Interviewer: The target is a BlaI/MecI/CopY family transcriptional regulator from a Lachnospiraceae bacterium: MKGWCGMHLTEAEMSLMELIWKYGDMPAKELVRLADEKLDWRRTTMYTILKKLIEKDMVKNENANISCLMSRAEYESSQKKKAIRKYFGGSLPEFVNTFIREEKLSDEDIAELERVIAAYKDSNKS

The starting nanobody, numbered sequentially, is: QVQLQESGGGSVQAGGSLRLSCVASGSTSNILAIDWYRQAPGKQRELVAGIDDDGDTEYGDFVKGRFTISRDNAKNTVYLQMDSLKPEDTAVYYCAALKNDNGLGFITYWGHGTQVTVSS

Backbone model:
Amino acid sequence: MKGWCGMHLTEAEMSLMELIWKYGDMPAKELVRLADEKLDWRRTTMYTILKKLIEKDMVKNENANISCLMSRAEYESSQKKKAIRKYFGGSLPEFVNTFIREEKLSDEDIAELERVIAAYKDSNKS
Amino acid sequence: QVQLQESGGGSVQAGGSLRLSCVASGSTSNILAIDWYRQAPGKQRELVAGIDDDGDTEYGDFVKGRFTISRDNAKNTVYLQMDSLKPEDTAVYYCAALKNDNGLGFITYWGHGTQVTVSS
Repeated sequence: MKGWCGMHLTEAEMSLMELIWKYGDMPAKELVRLADEKLDWRRTTMYTILKKLIEKDMVKNENANISCLMSRAEYESSQKKKAIRKYFGGSLPEFVNTFIREEKLSDEDIAELERVIAAYKDSNKS
Repeated sequence: QVQLQESGGGSVQAGGSLRLSCVASGSTSNILAIDWYRQAPGKQRELVAGIDDDGDTEYGDFVKGRFTISRDNAKNTVYLQMDSLKPEDTAVYYCAALKNDNGLGFITYWGHGTQVTVSS
């Protein structure tokens, strides 16, 4: 069975990460206050989850100041790549082929994909 | 390096009281909180009570007002007053210190534990 395998953020980890992405760098004590206000979390819960985010290289601690190591966009991109790798053996052509057969792309969608492919080929081999 | 020493455990009849002490020594700067956890045989360790460096407290849901955590900064000691004890409170009680250890991140230091036994 080919399933999702490898590291991902749990619901709790994602909830804390969303606060950090939204409010930016902050002292850990401010994150405790924010997690209490927005998530109704105990201090012990916040630090337990924060440690897991640090272990996963999502954030860093510098003298109790917390900052992101991975933006939301970077995280989402990494999850898309992992999905392609796990479900389609890393074969992007196979993923695209499967998607096209199931989604019934419009002529407009096809034209846009052709433009994207053409632009890529020009940038690689000029 | 933080060393934590628990004391005050023992055997007591249901309905009785015990007072646990946790003394912190060594490099005690930047301790953010000192908490009590407990672990009964075959169960996971669970939060009993915690107190942070601002004096804010929190309690596990099962405490229901029976326990009180407090701190004596002059003695680097955190106390857990346990009243109305039940046989279900039988466990090893551990003191834990959360420290911001520069360059190493948030580190939890654990004591060796003290046994509490509540007989019916």

Designer: Every structure and binding outcome here is a prediction, with no measurement behind it.

Interviewer: What does Asp54Val/Leu98Ile/Thr108Ser do to the starting nanobody?

Designer: Predicted affinity falls sharply. Originally, Asp54 in CDR2 forms a salt bridge with target Lys29, while in CDR3 Leu98 rests against target Tyr47 and Thr108 hydrogen-bonds to target Lys51. Valine cannot pair with a charge, but the candidate has no reliable placement, so the cause is unclear. The starting design remains our template, the best so far.

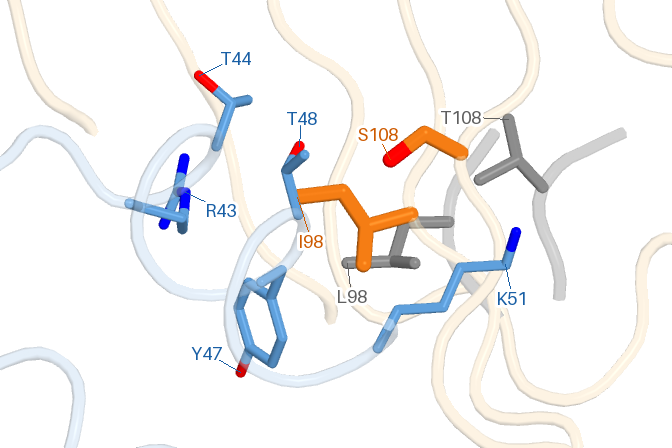
Leu98Ile and Thr108Ser near target Tyr47 and Lys51, with old side chains gray, new ones orange and target residues blue. Throughout, dashed lines are the polar contacts of just the one model drawn; the text counts only contacts that most of the models share.

Interviewer: And Gly103Pro/Leu104Arg/Thr108Asp, all in CDR3?

Designer: It ranks worse, and the nanobody docks differently. Positions 103 and 104 had no lasting contacts; now Pro103 just grazes target Lys81 and Arg104 finds no partner. Position 108 loses its bond to target Lys51. Proline may restrict the loop's shape unhelpfully.

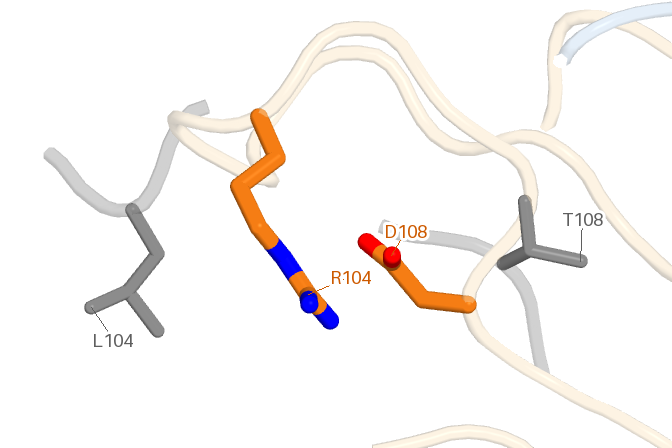
Leu104Arg and Thr108Asp, with the old binder laid onto the new pose and no target residue close enough to draw.

Interviewer: How does Glu58Asn/Tyr59Phe/Phe106Met fare?

Designer: It is predicted to be severely damaging. In the template's CDR2, Glu58 touches target Arg42 and hydrogen-bonds to target Arg43 and Thr44, while Tyr59 makes a backbone bond to that Arg42. CDR3's Phe106 nestles among target Tyr47, Leu50, Lys51, Ile54, Asn61 and Ile66. Flexible methionine may replace that flat ring poorly, though no dependable complex emerges to show it.

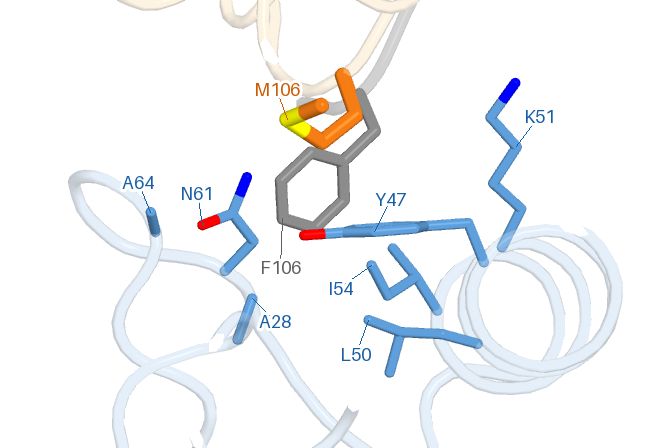
Phe106Met near target Tyr47, Leu50 and Ile54, with the variant laid onto the earlier design's pose.

Interviewer: What about Asn100Glu/Gly103Pro?

Designer: I expect a weaker binder. Glu100 in CDR3 keeps the asparagine's hydrogen bond to target Asn61 and also reaches target Asn63 and Ala64, while position 103 still has no stable partner. These contacts don't explain the decline.

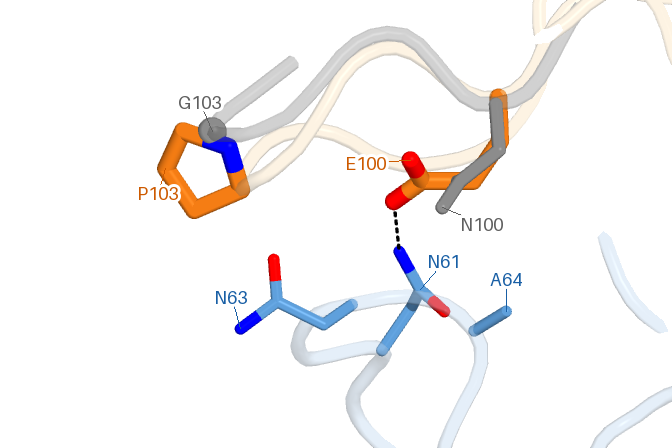
Asn100Glu and Gly103Pro, shown with target Asn61, Asn63 and Ala64.

Interviewer: Where does Glu58Ile/Tyr59Asp/Asn102His land?

Designer: It ranks worse than the template. The nanobody shifts, giving up CDR2's bonds to target residues 42 to 44. Ile58, whose side chain cannot hydrogen-bond, lies against target Arg85, Lys86 and Gly89, and Asp59 is unengaged. In CDR3, position 102 trades a faint contact with target Asn63 for target Asp57, Leu69 and Met70.

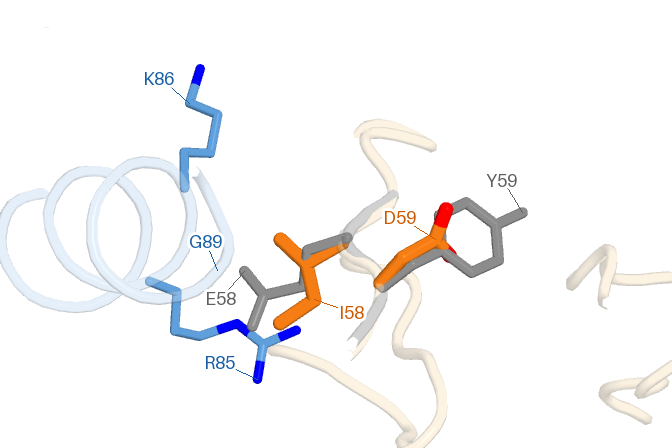
Glu58Ile and Tyr59Asp with target Arg85, Lys86 and Gly89, the old binder laid onto the new pose.

Interviewer: What happens with Glu58Asp/Gly103Glu?

Designer: This pair is predicted to boost binding, and it becomes the template. Asp58 exchanges the glutamate's hydrogen bonds to target Arg43 and Thr44 for a salt bridge with target Arg42. The shorter side chain may position its charge better. Glu103, like the glycine, makes no persistent contact, but it could affect the loop, so neither mutation gets sole credit.

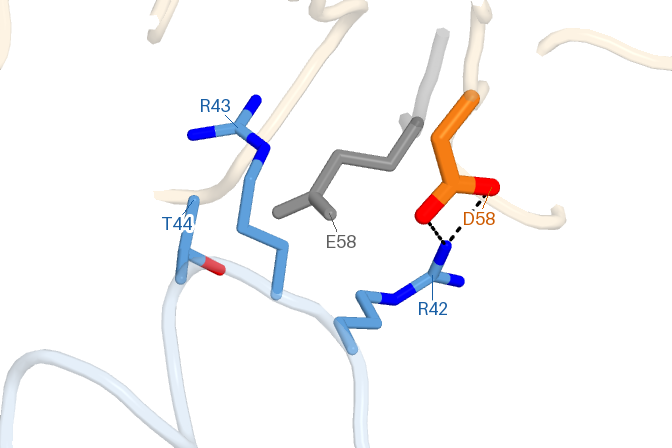
Glu58Asp beside target Arg42, Arg43 and Thr44.

Interviewer: From that template, what does Gly105Asp/Phe106Trp give?

Designer: A much weaker binder is expected, with no trustworthy docking. Gly105 in CDR3 only brushed target Asn61, whereas Phe106 occupied the largely hydrophobic patch around target Tyr47, Leu50 and Ile54. A bigger ring with a new charge beside it may be hard to accommodate.

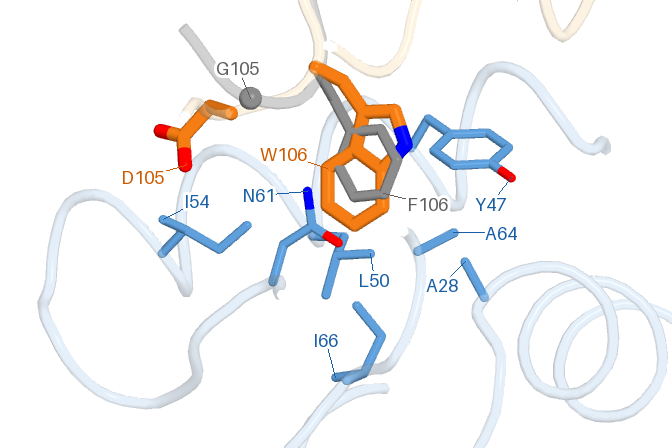
Gly105Asp and Phe106Trp near target Tyr47, Leu50, Ile54 and Asn61.

Interviewer: And Leu32Phe/Phe106Trp?

Designer: Predicted affinity falls. Position 32 in CDR1 leaves target Tyr47 for target Lys29 and Ala64. Trp106 stays in the patch and hydrogen-bonds to target Asn61, but loses target Ile54 and Ile66. The binder's Asn100 gains a bond to the backbone of target Ala64. Perhaps the new polar bonds cannot repay the lost hydrophobic fit.

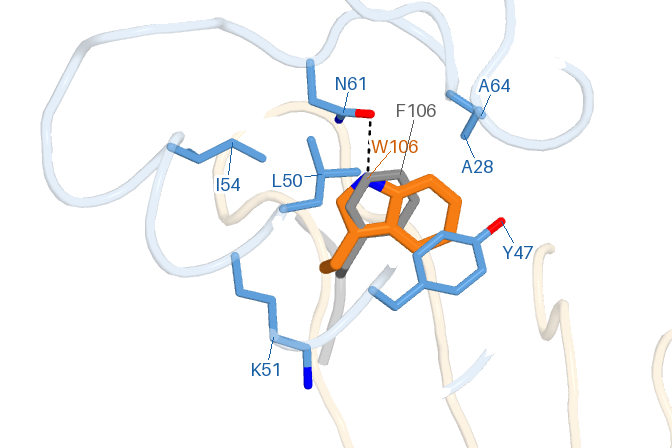
Phe106Trp among target Tyr47, Leu50, Ile54 and Asn61.

Interviewer: How about Asp54Ser/Leu98Arg/Asn100Asp?

Designer: It ranks far worse, and the complex is too uncertain to read. Serine removes a charge paired with target Lys29, arginine replaces the leucine against target Tyr47, and aspartate alters the partner of target Asn61. Any of these could contribute.

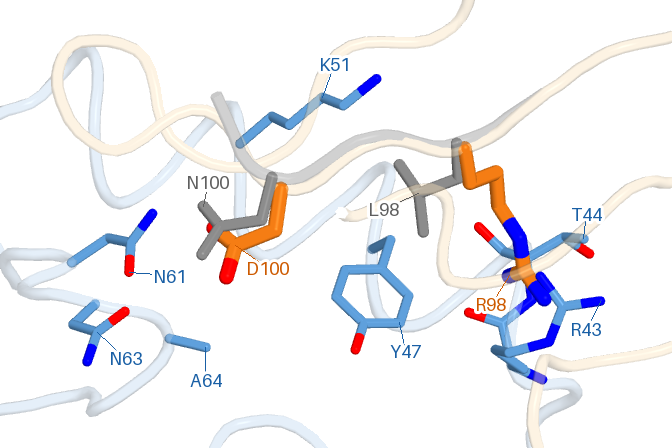
Leu98Arg and Asn100Asp near target Tyr47 and Asn61, with the variant laid onto the earlier design's pose.

Interviewer: What is the prediction for Ser29Phe/Asn100Glu?

Designer: It is predicted to diminish binding. Position 29 in CDR1 has no regular contact either way. Glu100 retains the bond to target Asn61 and adds one to target Ala64's backbone, and the binder's Asn102 bonds to target Asn63. However, Ala33 in CDR1 loses touch with target Arg43. Both Glu100 candidates decline despite extra contacts, hinting that glutamate suits this spot poorly.

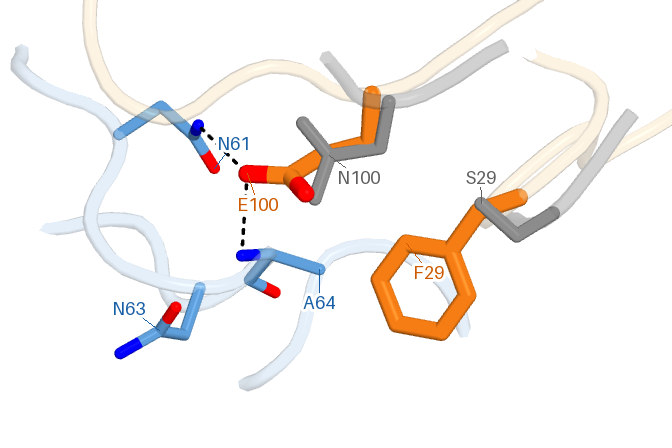
Ser29Phe and Asn100Glu, shown with target Asn61, Asn63 and Ala64.

Interviewer: What about Asp53Gln/Asp54Tyr in CDR2?

Designer: Predicted affinity falls steeply, and no convincing binding mode remains. Both aspartates formed salt bridges with target Lys29, and both replacements are neutral and larger. I infer that the lysine favors negative charge here.

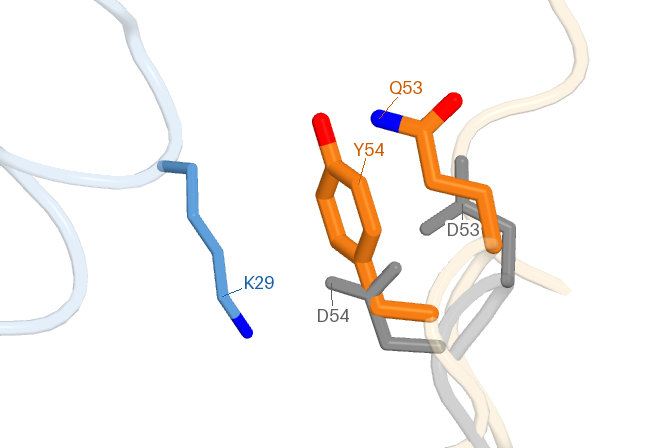
Asp53Gln and Asp54Tyr beside target Lys29.

Interviewer: And Asn100Ser/Leu104Lys?

Designer: This candidate ranks better and takes over as the template. Ser100 keeps the hydrogen bond to target Asn61 and adds one to target Ala64's backbone. Lys104 lightly touches target Ile54, where leucine had no lasting partner. The binder's Asp101 makes a backbone bond to target Asn61, and its Asn102 meets target Glu62 and bonds to target Asn63's backbone. A small serine may let CDR3 settle closer, though lysine could also help.

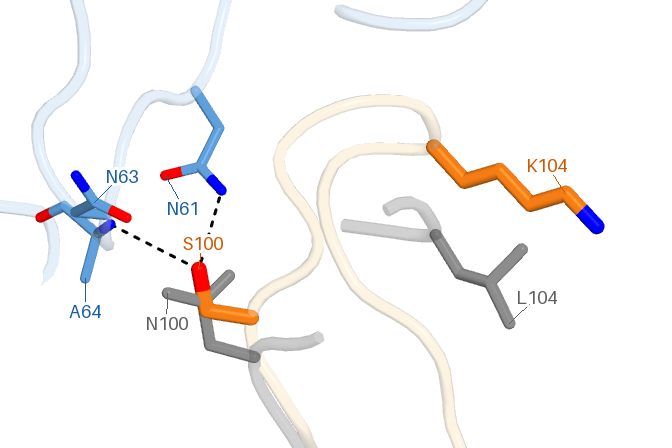
Asn100Ser and Leu104Lys, shown with target Asn61, Asn63 and Ala64.

Interviewer: How does Asp54Ala/Asp58Leu compare with that?

Designer: It is expected to be a weaker binder. Ala54 loses the salt bridge to target Lys29, and Leu58 swaps the one with target Arg42 for simple contact with target Arg43. Nonpolar side chains seem poor substitutes beside these positive charges.

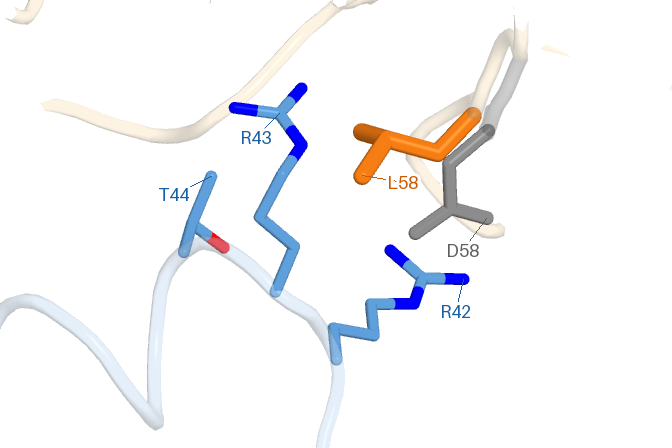
Asp58Leu beside target Arg42, Arg43 and Thr44.

Interviewer: What comes of Gly50Asp/Leu98Arg/Phe106Leu?

Designer: The combination is predicted to be highly damaging, leaving no credible placement. Gly50 in CDR2 only skimmed target Arg43, and there may be little room for a side chain. Leu98 and Phe106 both lay against target Tyr47, so adding a charge and removing the ring plausibly disrupts that cluster.

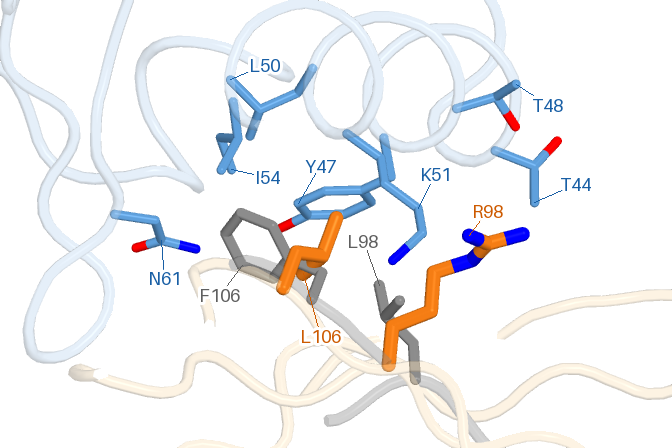
Leu98Arg and Phe106Leu near target Tyr47, Leu50 and Ile54.

Interviewer: What about Asn30Gly/Gly105Asn/Thr108Asp?

Designer: Predicted affinity rises, making this the template. Position 30 in CDR1 stays out of steady contact. Gly105 had a backbone bond to target Asn61; Asn105 instead bonds to target Lys51's backbone and leans on that lysine and target Ile54. Asp108 turns a marginal contact with the same lysine into a salt bridge, which it did not form in the earlier, differently docked candidate.

The loop also adjusts. Phe106 touches target Ala64, and Asn102 bonds backbone to backbone with target Asn63, replacing its earlier contacts. Asp101 loses its bond, and Glu103 approaches the like charge of target Glu62. The gains around target Lys51 may outweigh those costs.

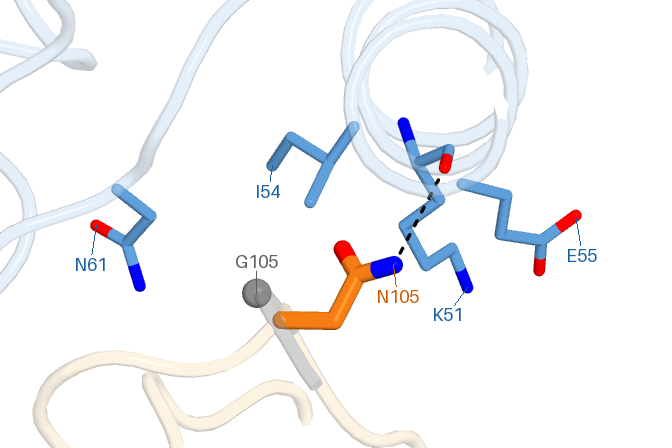
Gly105Asn beside target Lys51, Ile54, Glu55 and Asn61.

Interviewer: How does Asp58Tyr/Lys104Ser fare?

Designer: It ranks much worse, with the nanobody repositioned. Tyr58 lies against target Lys86, abandoning the salt bridge to target Arg42. Position 104 loses the backbone bond it had to target Asn61 and merely grazes target Lys81. As with isoleucine, losing the acid at 58 may help unseat CDR2.

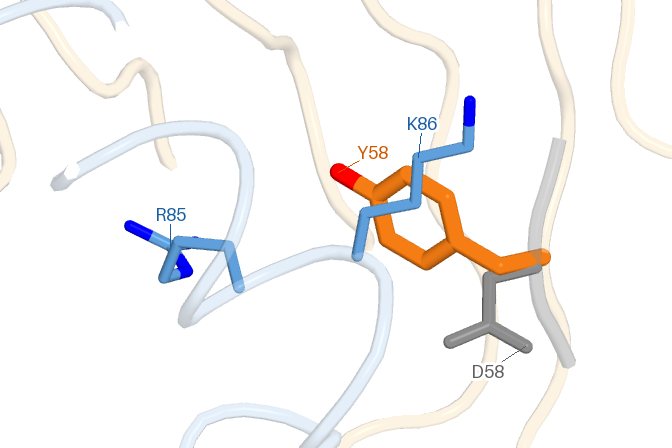
Asp58Tyr near target Arg85 and Lys86, with the old binder laid onto the new pose.

Interviewer: And Tyr59Phe/Ser100Thr?

Designer: These mutations are predicted to diminish binding. Phe59 preserves the backbone bond to target Arg42, which needs no hydroxyl. Thr100 still bonds to target Asn61 but loses target Ala64, and the binder's Ala33 slips off target Arg43. Threonine's extra methyl group may hinder a close fit.

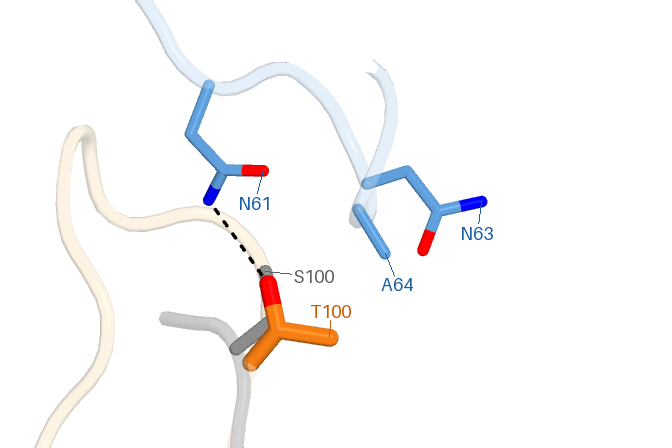
Ser100Thr beside target Asn61, Asn63 and Ala64.

Interviewer: What does Asp35Ser/Asp58Leu do?

Designer: I expect a far weaker binder, and its position on the target is unresolved. Asp35 in CDR1 paired with target Arg43, and Asp58 with target Arg42, so each arginine loses an acidic partner. Leu58 still docked in an earlier candidate, which suggests Asp35 matters, although the other mutations differ.

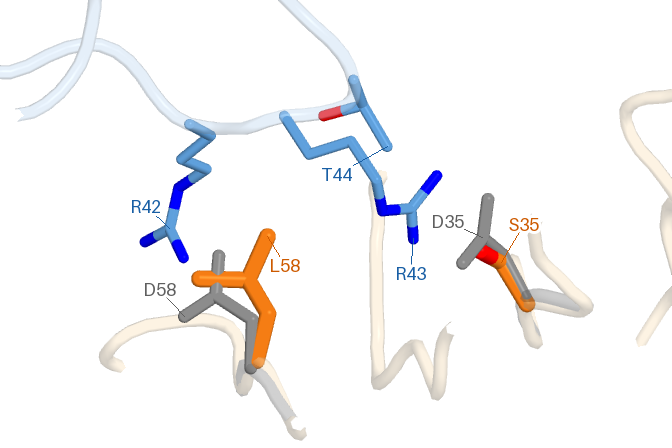
Asp35Ser and Asp58Leu near target Arg42 and Arg43, with the variant laid onto the earlier design's pose.

Interviewer: Which design comes out best overall?

Designer: The one carrying Asn30Gly/Glu58Asp/Asn100Ser/Gly103Glu/Leu104Lys/Gly105Asn/Thr108Asp. It ranks far better than the start, and its predicted interface is confident.

Its sequence is: QVQLQESGGGSVQAGGSLRLSCVASGSTSGILAIDWYRQAPGKQRELVAGIDDDGDTDYGDFVKGRFTISRDNAKNTVYLQMDSLKPEDTAVYYCAALKSDNEKNFIDYWGHGTQVTVSS

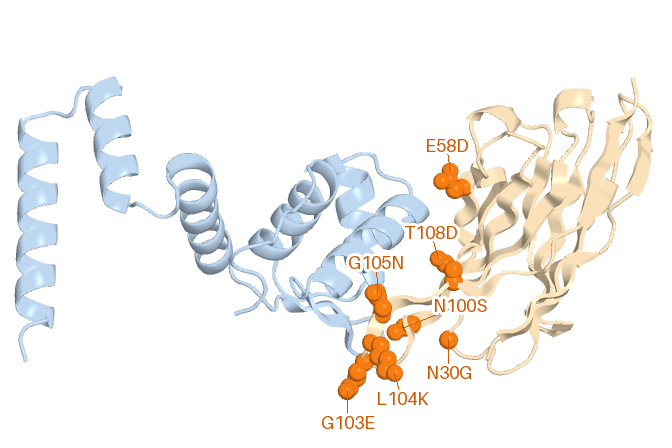
The whole final complex, with the target pale blue, the binder pale orange and side chains that differ from the start as orange spheres.

Interviewer: What does this target want from a binder?

Designer: The predictions favor acids facing its positive charges: Asp35 for target Arg43, Asp53 and Asp54 for target Lys29, Asp58 and framework Asp61 for target Arg42, and Asp108 for target Lys51.

They also favor a hydrophobic center, with Phe106 among target Tyr47, Leu50, Ile54 and Ile66, and Leu32 and Leu98 against that tyrosine. Around it, a small Ser100 and the backbone of binder residues 102 and 104 hydrogen-bond along target residues 61 to 64, while polar Asn105 bonds to target Lys51's backbone.

Because mutations always come in groups, individual preferences remain inferences. Still, the predictions argue against neutralizing the CDR1 and CDR2 acids, replacing Phe106, putting arginine at 98 or proline at 103, and using an acidic or branched side chain at 100.